Antibody variants against the 24 kDa subunit of Clostridium NADH dehydrogenase (ubiquinone)

The target was the NADH dehydrogenase (ubiquinone) 24 kDa subunit from Clostridium, or possibly one domain of it: MVTISVCVGSACHLKGSYKVINSLQKLISQYKLEASVELKGAFCLGHCTEGVSVKIDEEEKIYSVNEKNVEQFFDEEVIRRTKQ

The starting antibody Fv, with heavy (HC) and light (LC) chains each numbered sequentially, was: VH: EVQLLESGGGLVQPGGSLRLSCAASGFTFGYRYMSWVRQAPGKGLEWVSSIHTKLGFTYYADSVKGRFTISRDNSKNTLYLQMNSLRAEDTAVYYCARQASYGGGYGLAMDVWGQGTTVTVSS VL: QAVLTQPASLSASPGASASLTCTLRSGINVGDYDIYWYQQKPGSPPQYLLRYFSDSDKQQGSGVPSRFSGSKDASANAGILLISGLQSEDEADYYCMILLRDSMVFGGGTKLTVL

Predicted starting complex, target first:
């Protein structure tokens, strides 16, 4: 199970957190990964990015995700973690 | 007028169950966090649980995980807290609270609170 | 060790200022967190006062007088609620709150007495 945590705090809302969540939900459904990928909101992940802050599992890296790069993020970071 | 009205509190024995309700009016219910915060007699505030009404994300304090379930019915503008396996330490006034609108710079401030409903867990 | 520590009580005279502290646990840096403040009067639910992250990123609650303000003391790892020009109606309990990844955390509260 791969867990994607998306910041839904006030700053991330202004940067488009709901659009990122909607895009990720569509990608999970498109790739039929509902049993392999869990999407969650987080109250606070930090404020170090220009886009929406996103974390995978308990890893320390914080990703900056927006409408323009969400598909690339999913392909490069999420899908390969489901291929074990 | 924005209002939150809690109900469902009462006296219950340890190990029992209660379901709290919070009827919301005067605002768009389906696009925010809603929370339960409790206050034991003579004590401070303790966050219990939150739910995002549109996205369905749920959050629980460690003290209630596995015993309490937060839910909502967006068609009724109502927040719920199902409390099972109640303990004496769950005795408190339970407040329903609304997360402020995102557009005002409030962060996740709880800007509207109900008057609370009292839960007493006693033998 | 508590996540947030507030003094249990504080007294100040009418017209004076009160500085209420909210100290974060070692390992949690006050510079990284919004600090939320709530007021609670006896017999009433809490009321939101203000949020403070920095001087350029803060928000006053609706109807909250400007004599209430927030700040941070980085050397003490603390959020600060300043109440100037104290009035008798400011006598109340004051709670700070921060947001962690999966939880909201309140301080223990400070009872402010205006004598």
């Amino acid at each position: 199970m791969v867990t994607i945590s998306v910041c839904v705090g006030s700053a991330c809302h202004l940067k488009g957190s709901y659009k990122v969540i909607n895009s990720l939900q569509k990608l999970i459904s498109q790739y039929k990964l509902e049993a392999s990928v869990e999407l969650k909101g987080a109250f606070c992940l930090g404020h170090c990015t220009e886009g929406v802050s996103v974390k995978i599992d308990e890893e320390e890296k914080i990703y900056s995700v927006n409408e323009k790069n969400v598909e690339q993020f999913f392909d490069e970071e999420v899908i390969r973690r489901t291929k074990q | 007028e924005v209002q939150l009205l809690e109900s469902g509190g009462g006296l219950v024995q340890p190990g029992g169950s209660l379901r709290l309700s919070c009827a919301a009016s005067g605002f768009t219910f389906g696009y925010r966090y809603m929370s339960w915060v409790r206050q034991a007699p003579g004590k401070g505030l303790e966050w219990v649980s939150s739910i995002h009404t549109k996205l369905g994300f749920t959050y629980y304090a460690d003290s209630v995980k596995g015993r309490f379930t937060i839910s909502r019915d967006n068609s009724k503008n109502t927040l719920y807290l199902q409390m099972n396996s109640l303990r004496a330490e769950d005795t408190a006034v339970y407040y329903c609270a609304r997360q402020a609108s995102y557009g005002g710079g409030y962060g996740l401030a709880m800007d509207v609170w109900g008057q609370g409903t009292t839960v007493t867990v006693s033998s | 060790q508590a996540v947030l520590t507030q003094p249990a009580s504080l007294s100040a005279s009418p017209g004076a200022s009160a500085s209420l502290t909210c100290t974060l646990r070692s390992g949690i840096n006050v510079g990284d967190y919004d600090i939320y403040w709530y007021q609670q009067k006896p017999g009433s639910p809490p009321q939101y006062l203000l949020r403070y992250f920095s001087d350029s990123d803060k928000q006053q609650g609706s109807g909250v007088p400007s004599r209430f303000s927030g700040s941070k003391d980085a050397s003490a790892n603390a959020g600060i609620l300043l109440i100037s020009g104290l009035q008798s109606e400011d006598e109340a309990d004051y709670y700070c709150m921060i947001l962690l990844r999966d939880s909201m955390v309140f301080g223990g509260g400070t009872k402010l007495t205006v004598l």

All structures and effects described here came from computation, not from experiment.

The first mutant combined HC Tyr102Leu with LC Leu99Ile. In CDR-H3, Tyr102 had packed against target Ser10, His13 and Tyr18 and hydrogen-bonded to Tyr18 and the Val8 backbone. In CDR-L3, Leu99 had grazed target Phe43 and Cys44. The mutant was a poorer predicted binder than the starting design and could not be placed reliably on the target. Either the lost phenol group or the altered branching at LC 99 may have been responsible.

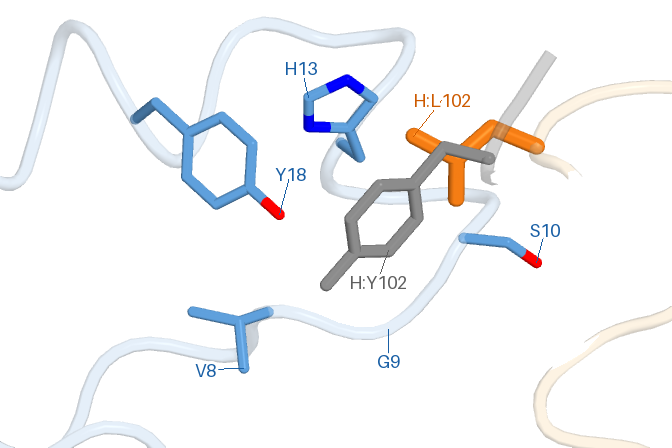
HC Tyr102Leu is shown with the old side chain in gray, the new one in orange, and target residues including Val8, Ser10, His13 and Tyr18 in blue. The close-ups each come from a single predicted structure, whose polar contacts are dashed; the discussion ignores those that don't recur across predictions.

HC Gly107Ala and LC Asp102Glu each added a carbon at the margin of the interface. The CDR-H3 glycine had lightly touched target Ser10, and the CDR-L3 aspartate had brushed target Lys40, Gly41 and Phe43. Together they gave a much poorer predicted binder than the start. No dependable model of the complex emerged, and such faint original contacts did not explain the loss.

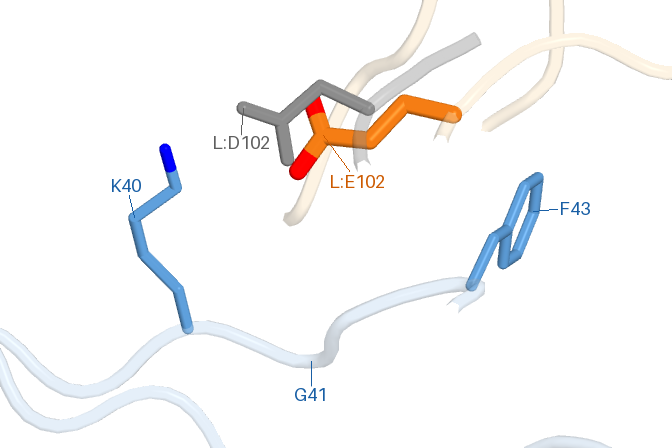
LC Asp102Glu is shown beside target Lys40, Gly41 and Phe43.

HC Phe57Asp was paired with LC Ser103Leu. The phenylalanine, in CDR-H2, had rested on target Ile21 in a helix and on Leu39, Lys40 and Gly41 in a strand; the CDR-L3 serine had just reached target Phe43. This mutant was a far poorer predicted binder than the start, with no well-defined binding position. A short carboxylate would probably suit that largely nonpolar patch badly, although the LC edit may have contributed.

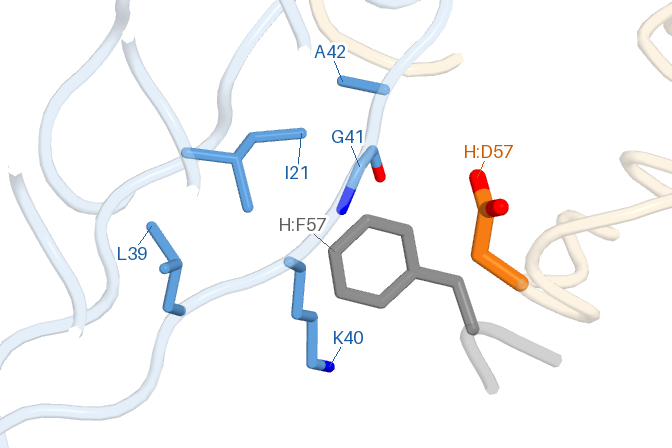
HC Phe57Asp is shown with target Ile21 and Leu39 through Ala42.

In HC Phe57Ile with LC Asp102Asn, the same ring gave way to an aliphatic group, and the aspartate near target Gly41 lost its charge. The result was a much poorer predicted binder than the start, and its placement was uncertain. If the HC edit was the cause, hydrophobicity alone was not enough, and the patch needed a broader, flatter side chain.

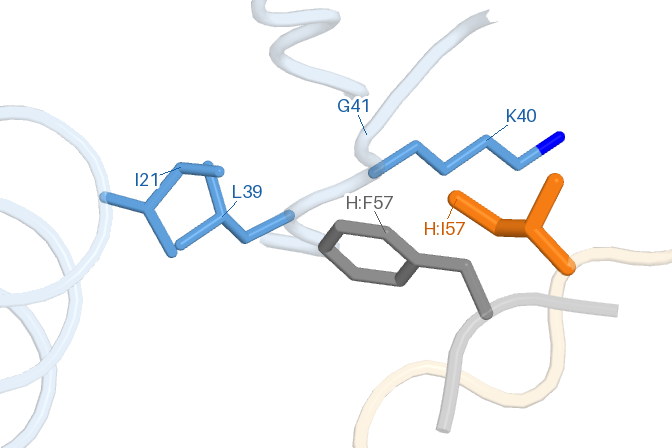
HC Phe57Ile is shown with target Ile21, Leu39, Lys40 and Gly41.

HC Leu55Tyr/Tyr102Asn changed the CDR-H2 leucine that lay against target Tyr18 and Ile21, along with the tyrosine bonded to target Val8 and Tyr18. As a predicted binder, the mutant was about equal to the start, which remained the best design so far. HC Tyr55 packed against target Tyr18, Ile21 and Gln25 and hydrogen-bonded to Asn22, while HC Asn102 made only a backbone hydrogen bond to target His13. HC Phe57 lost its packing on target Ile21, as did HC Tyr59 on target Gly41. Gains along the helix may have offset these losses.

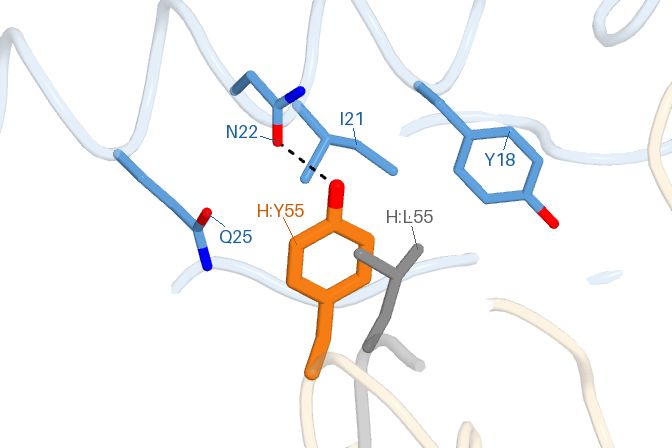
HC Leu55Tyr is shown with target Tyr18, Ile21, Asn22 and Gln25.

HC Leu55Trp/Phe57Gln enlarged the residue beside target Tyr18 and Ile21 and put an amide in place of the ring over target Leu39 to Gly41. A far poorer predicted binder than the start resulted, with no reliable bound structure. Extra aromatic surface at HC 55 apparently could not substitute for a ring at HC 57, and may itself have fitted badly.

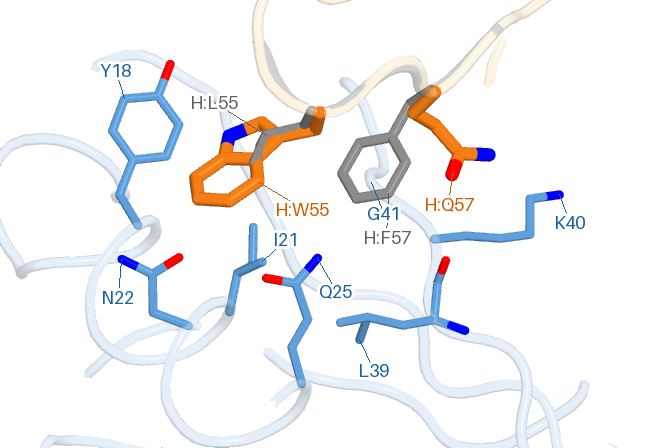
HC Leu55Trp/Phe57Gln is laid onto the earlier design's pose, near target Tyr18, Ile21, Gln25 and Leu39 through Gly41.

The next mutant was HC Phe57Trp/Tyr106Gly. Phe57 had spanned target Ile21 and Leu39 to Gly41, whereas Tyr106, in CDR-H3, had made no steady contact. This was a much better predicted binder, and both edits were carried forward in the best design so far. HC Trp57 kept the packing and added a hydrogen bond to the target Leu39 backbone, and HC Gly106 grazed target Ala11. LC Arg51 now also met Ala11, HC Tyr102 traded target His13 for Leu14, and HC Leu55 lost its packing on the helix. The indole probably helped by combining a flat face with an NH donor, and removing HC Tyr106 may have let neighboring loops settle differently. Neither edit was tested alone.

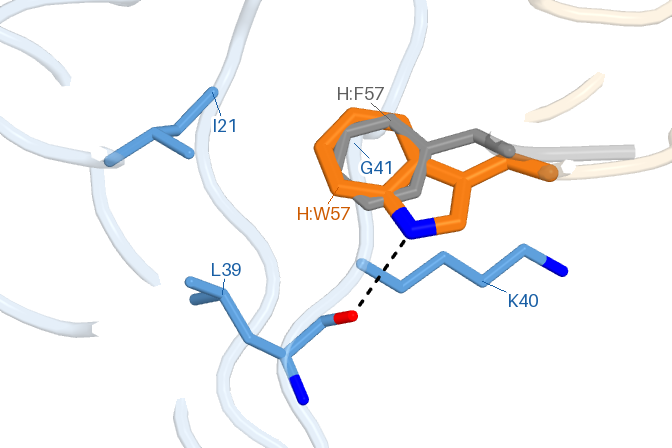
HC Phe57Trp is shown with target Ile21, Leu39, Lys40 and Gly41.

LC Asp102Ile/Ser103Ala made CDR-L3 less polar. The aspartate had skimmed target Gly41, Ala42 and Phe43, and the serine only Phe43. The mutant was a poorer predicted binder than the best design so far. Both new residues merely brushed target Phe43, while HC Trp47 lost its packing on that ring and LC Arg51 left target Ala11. The added nonpolar surface seemingly found little to bury itself against.

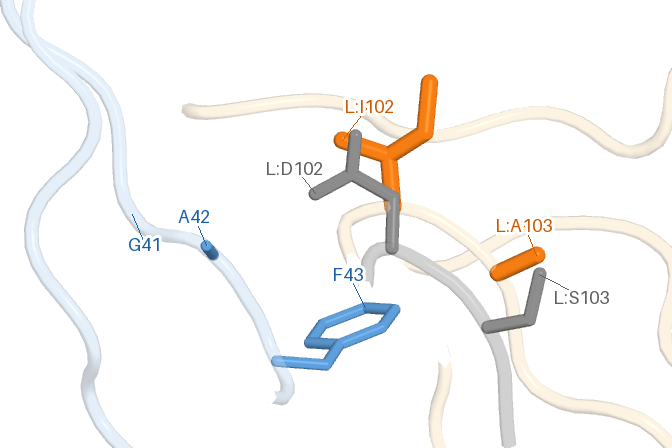
LC Asp102Ile/Ser103Ala is shown beside target Gly41, Ala42 and Phe43.

HC Thr58Ala/Tyr102Asp replaced a CDR-H2 threonine in slight contact with target Lys40 and the tyrosine now lying on target Leu14 and Tyr18. Predicted binding was essentially unchanged, and the edits were not kept. HC Ala58 made no steady contact, and HC Asp102 packed against target His13 and Tyr18. LC Asp34 and Arg51 picked up target Ser10, while some packing on target Ala11, Gly41 and Phe43 disappeared. Like the earlier asparagine, the aspartate suggested that HC 102 did not require a ring.

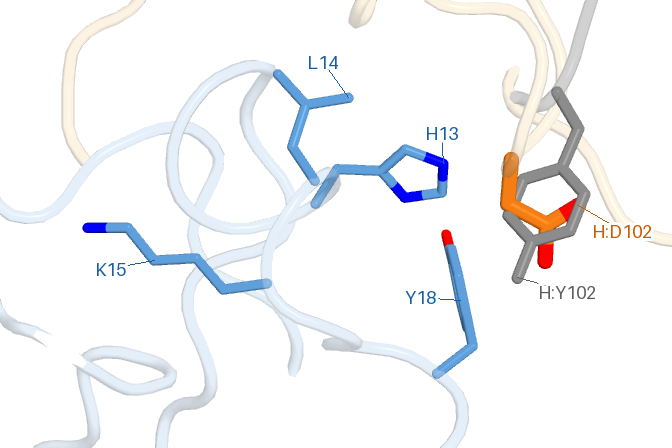
HC Tyr102Asp is shown with target His13, Leu14, Lys15 and Tyr18.

HC Trp57Asn with LC Asp57Gly removed the indole bonded to target Leu39 and a CDR-L2 side chain that lay against target Cys12. Compared with the best design so far, this was a much poorer predicted binder, and its orientation could not be settled. Asparagine can donate a hydrogen bond but was probably too small to span helix and strand; the LC edit may also have mattered.

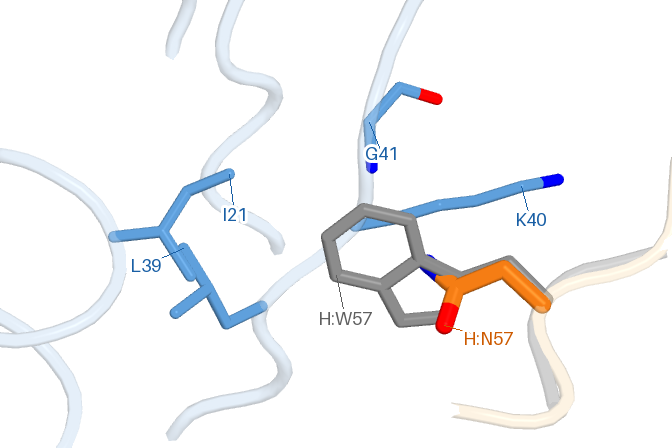
HC Trp57Asn is laid onto the earlier design's pose, with target Ile21 and Leu39 through Gly41.

HC Trp57Tyr with LC Asp57Met offered a phenol to the patch around target Leu39 and a thioether to target Cys12. The pair made a far poorer predicted binder, for which no trustworthy complex was obtained. Tyrosine holds its donor in a different place from tryptophan and may have missed the backbone, but its effect could not be separated from that of the methionine.

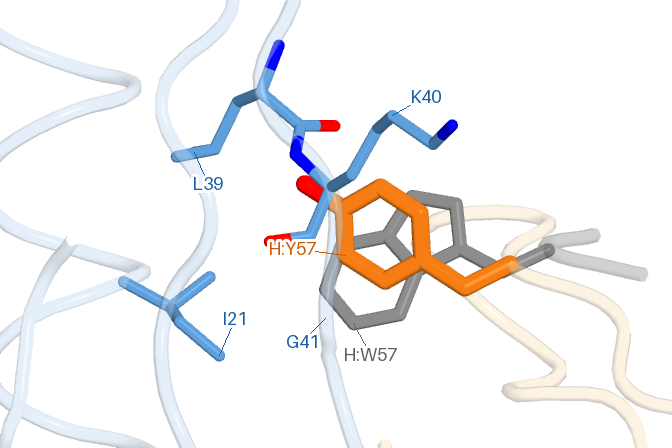
HC Trp57Tyr is shown with target Ile21, Leu39, Lys40 and Gly41.

HC Tyr31Ala was combined with LC Leu99Ile. The CDR-H1 tyrosine had leaned on target Tyr18, and the leucine on target Gly9 and Phe43. The mutant proved a much poorer predicted binder. HC Ala31 had no stable contact, LC Ile99 retained only target Phe43, and LC Tyr33 and Arg51 lost target Cys44 and Ala11, respectively. Thinner packing was the likely cause. Both mutants containing LC Ile99 had lost ground, which cast suspicion on that edit without isolating it.

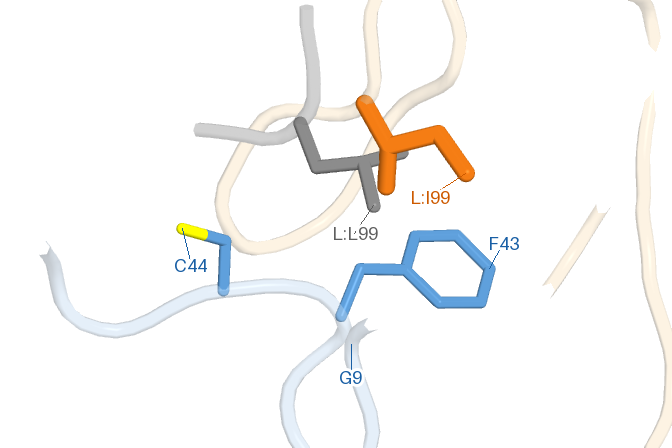
LC Leu99Ile is shown with target Gly9, Phe43 and Cys44.

LC Tyr33Arg/Ser103Thr changed the CDR-L1 tyrosine resting on target Cys44 and the serine at the edge of target Phe43. This mutant was a better predicted binder and became the best design so far, so both edits were retained. LC Arg33 still packed against target Cys44, LC Thr103 still only grazed target Phe43, and HC Trp47 lost its contact with that ring. These contacts did not explain the improvement.

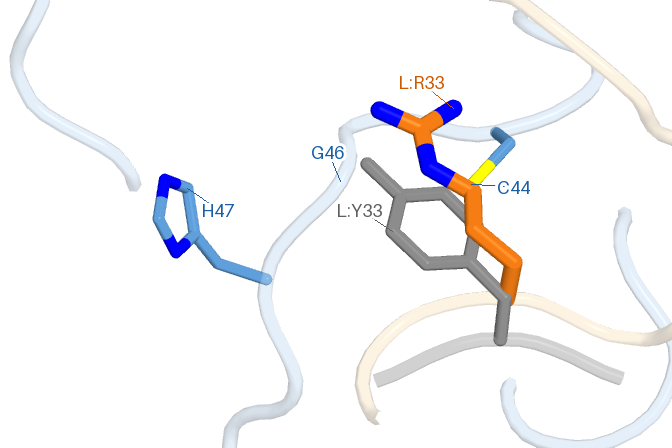
LC Tyr33Arg is shown with target Cys44, Gly46 and His47.

LC Arg101Gly/Asp102Leu altered neighbors in CDR-L3. The arginine had formed a salt bridge with target Glu58, hydrogen-bonded to target Ser5 and the Asp57 backbone, and packed against Leu45, despite the like charge of nearby target Lys55. Its main chain had paired with target Phe43 and Cys44, while LC Asp102 had brushed target Gly41 and Phe43. The edits produced a much poorer predicted binder. LC Gly101 kept the main-chain pairing and LC Leu102 met target Ala42, but LC Leu100 lost its backbone bond to target Cys44. Small gains elsewhere probably could not replace the arginine's polar network.

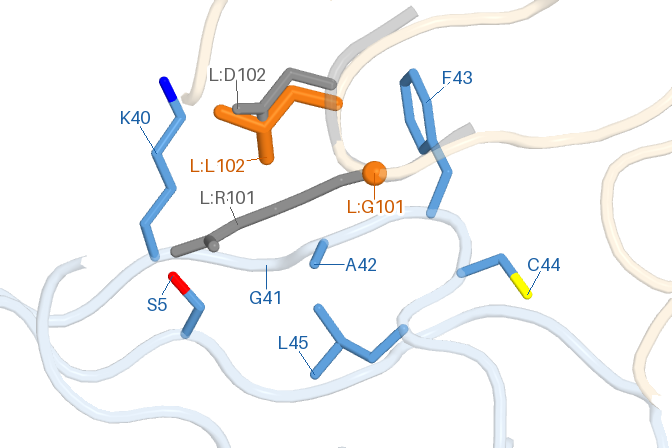
LC Arg101Gly/Asp102Leu is shown with target Ser5 and Lys40 through Leu45.

HC Tyr59Thr came with LC Leu100Ile. The CDR-H2 tyrosine had covered target Lys40, Gly41 and Phe43 and hydrogen-bonded to the Gly41 backbone; the CDR-L3 leucine had paired through its main chain with target Cys44. This was a far poorer predicted binder than the best design so far and had no clear binding position. Threonine probably lacked the reach of tyrosine, and isoleucine may have disturbed the pairing loop.

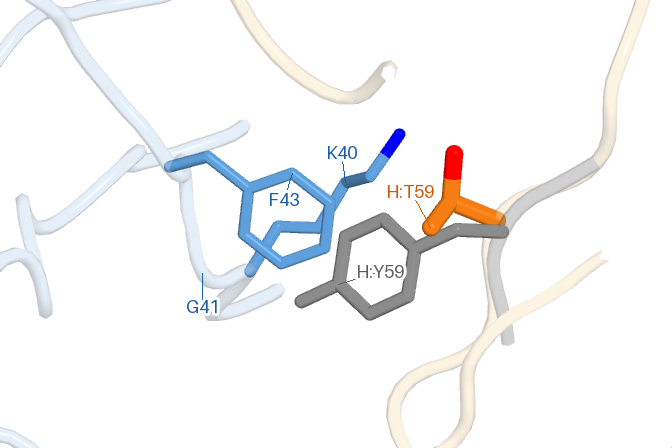
HC Tyr59Thr is shown with target Lys40, Gly41 and Phe43.

LC Arg101Gln/Thr103Asn put neutral amides in place of the arginine bridged to target Glu58 and the threonine near target Phe43. The outcome was a much poorer predicted binder. LC Gln101 scarcely touched target Cys44, LC Asn103 remained marginal, and HC Thr58 lost a backbone hydrogen bond to target Lys40. Together with the glycine mutant, this suggested that LC 101 needed the length and charge of arginine.

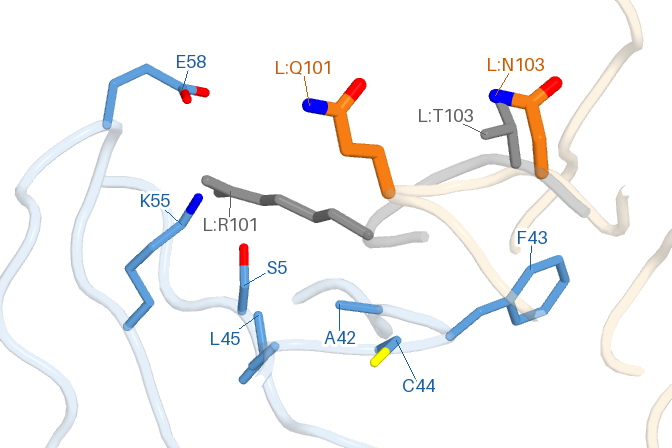
LC Arg101Gln/Thr103Asn is shown with target Ser5, Ala42 through Leu45, Lys55 and Glu58.

HC Tyr59Met/Leu108Arg changed the tyrosine bonded to target Gly41 and a CDR-H3 leucine, both of which had bordered target Phe43. The mutant was a far poorer predicted binder, and the antibody shifted on the target. HC Met59 packed against target Ala42 and Phe43, while HC Arg108 met target Gly9 and hydrogen-bonded to the Phe43 backbone. The bonds to target Lys40 and Gly41 were lost, as was packing on Tyr18 and Gly46. The missing hydroxyl, the long charged side chain or both may have displaced the antibody.

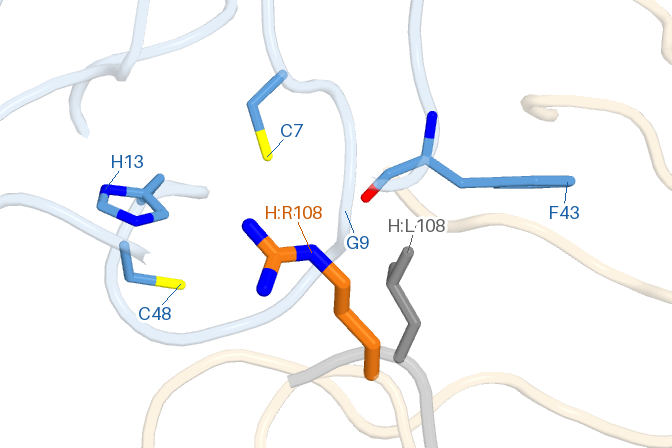
HC Leu108Arg is shown with the old binder laid onto the new pose, near target Cys7, Gly9, His13, Phe43 and Cys48.

HC Trp57Asp/Tyr59Asp substituted carboxylates for the rings that had covered target Ile21, Leu39 to Gly41, and Phe43. It was a much poorer predicted binder and could not be positioned with confidence. Aspartate offers neither a broad face nor a side-chain donor for backbone carbonyls, and burying its charge here was probably costly.

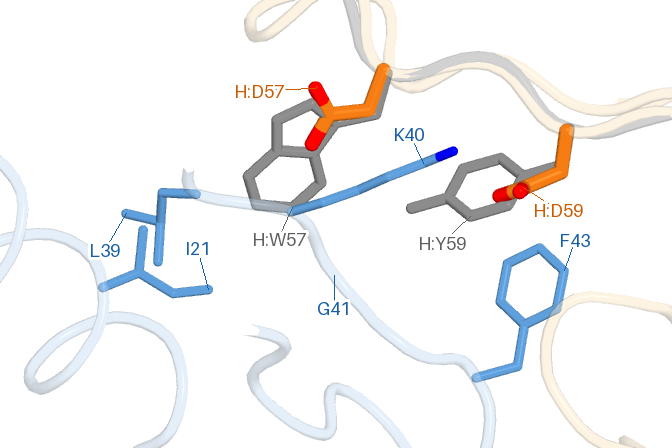
HC Trp57Asp/Tyr59Asp is laid onto the earlier design's pose, with target Ile21, Leu39 through Gly41, and Phe43.

The best design overall carried HC Phe57Trp/Tyr106Gly and LC Tyr33Arg/Ser103Thr. It was a much better predicted binder than the start, with a confidently modelled interface, and its sequence was: VH: EVQLLESGGGLVQPGGSLRLSCAASGFTFGYRYMSWVRQAPGKGLEWVSSIHTKLGWTYYADSVKGRFTISRDNSKNTLYLQMNSLRAEDTAVYYCARQASYGGGGGLAMDVWGQGTTVTVSS VL: QAVLTQPASLSASPGASASLTCTLRSGINVGDRDIYWYQQKPGSPPQYLLRYFSDSDKQQGSGVPSRFSGSKDASANAGILLISGLQSEDEADYYCMILLRDTMVFGGGTKLTVL

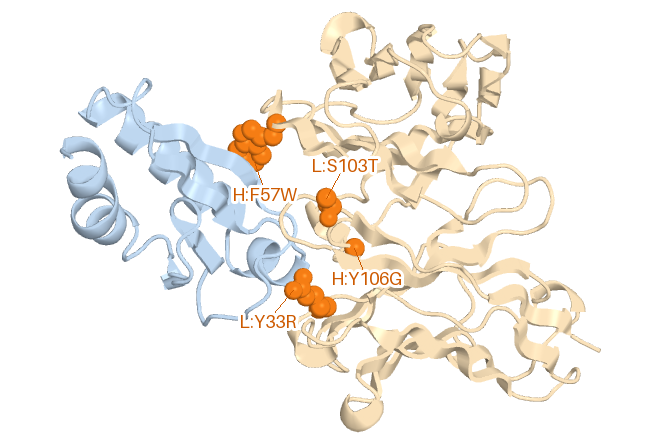
The final complex is shown with the target in pale blue, the binder in pale orange, and side chains that differ from the start as orange spheres.

The predictions favored a binder that followed the target from Leu39 to Cys44, covering nonpolar surface while hydrogen-bonding to the backbone. This called for aromatic donors in CDR-H2, with tryptophan at HC 57 and tyrosine at HC 59. In CDR-L3 it called for main-chain pairing through LC 100 and 101, and for an arginine at LC 101 to reach target Ser5, Asp57 and Glu58. HC Tyr33 and Leu108 and LC Leu99 and Met104 supplied a hydrophobic surround for target Phe43, and HC Tyr31 helped cover target Tyr18. Glycine at HC 106, arginine at LC 33 and threonine at LC 103 belonged to the favored combination, while HC 55 and 102 tolerated some variation.

Because every mutant carried paired edits, preferences at single positions remained inferences. With that limit, the predictions argued against small, aliphatic or acidic residues at HC 57 and 59, and against assuming that any ring could replace HC Trp57. They also disfavored removing LC Arg101, placing a charge at HC 108, introducing isoleucine at LC 99 or 100, and replacing LC Asp102, even though its contacts looked slight.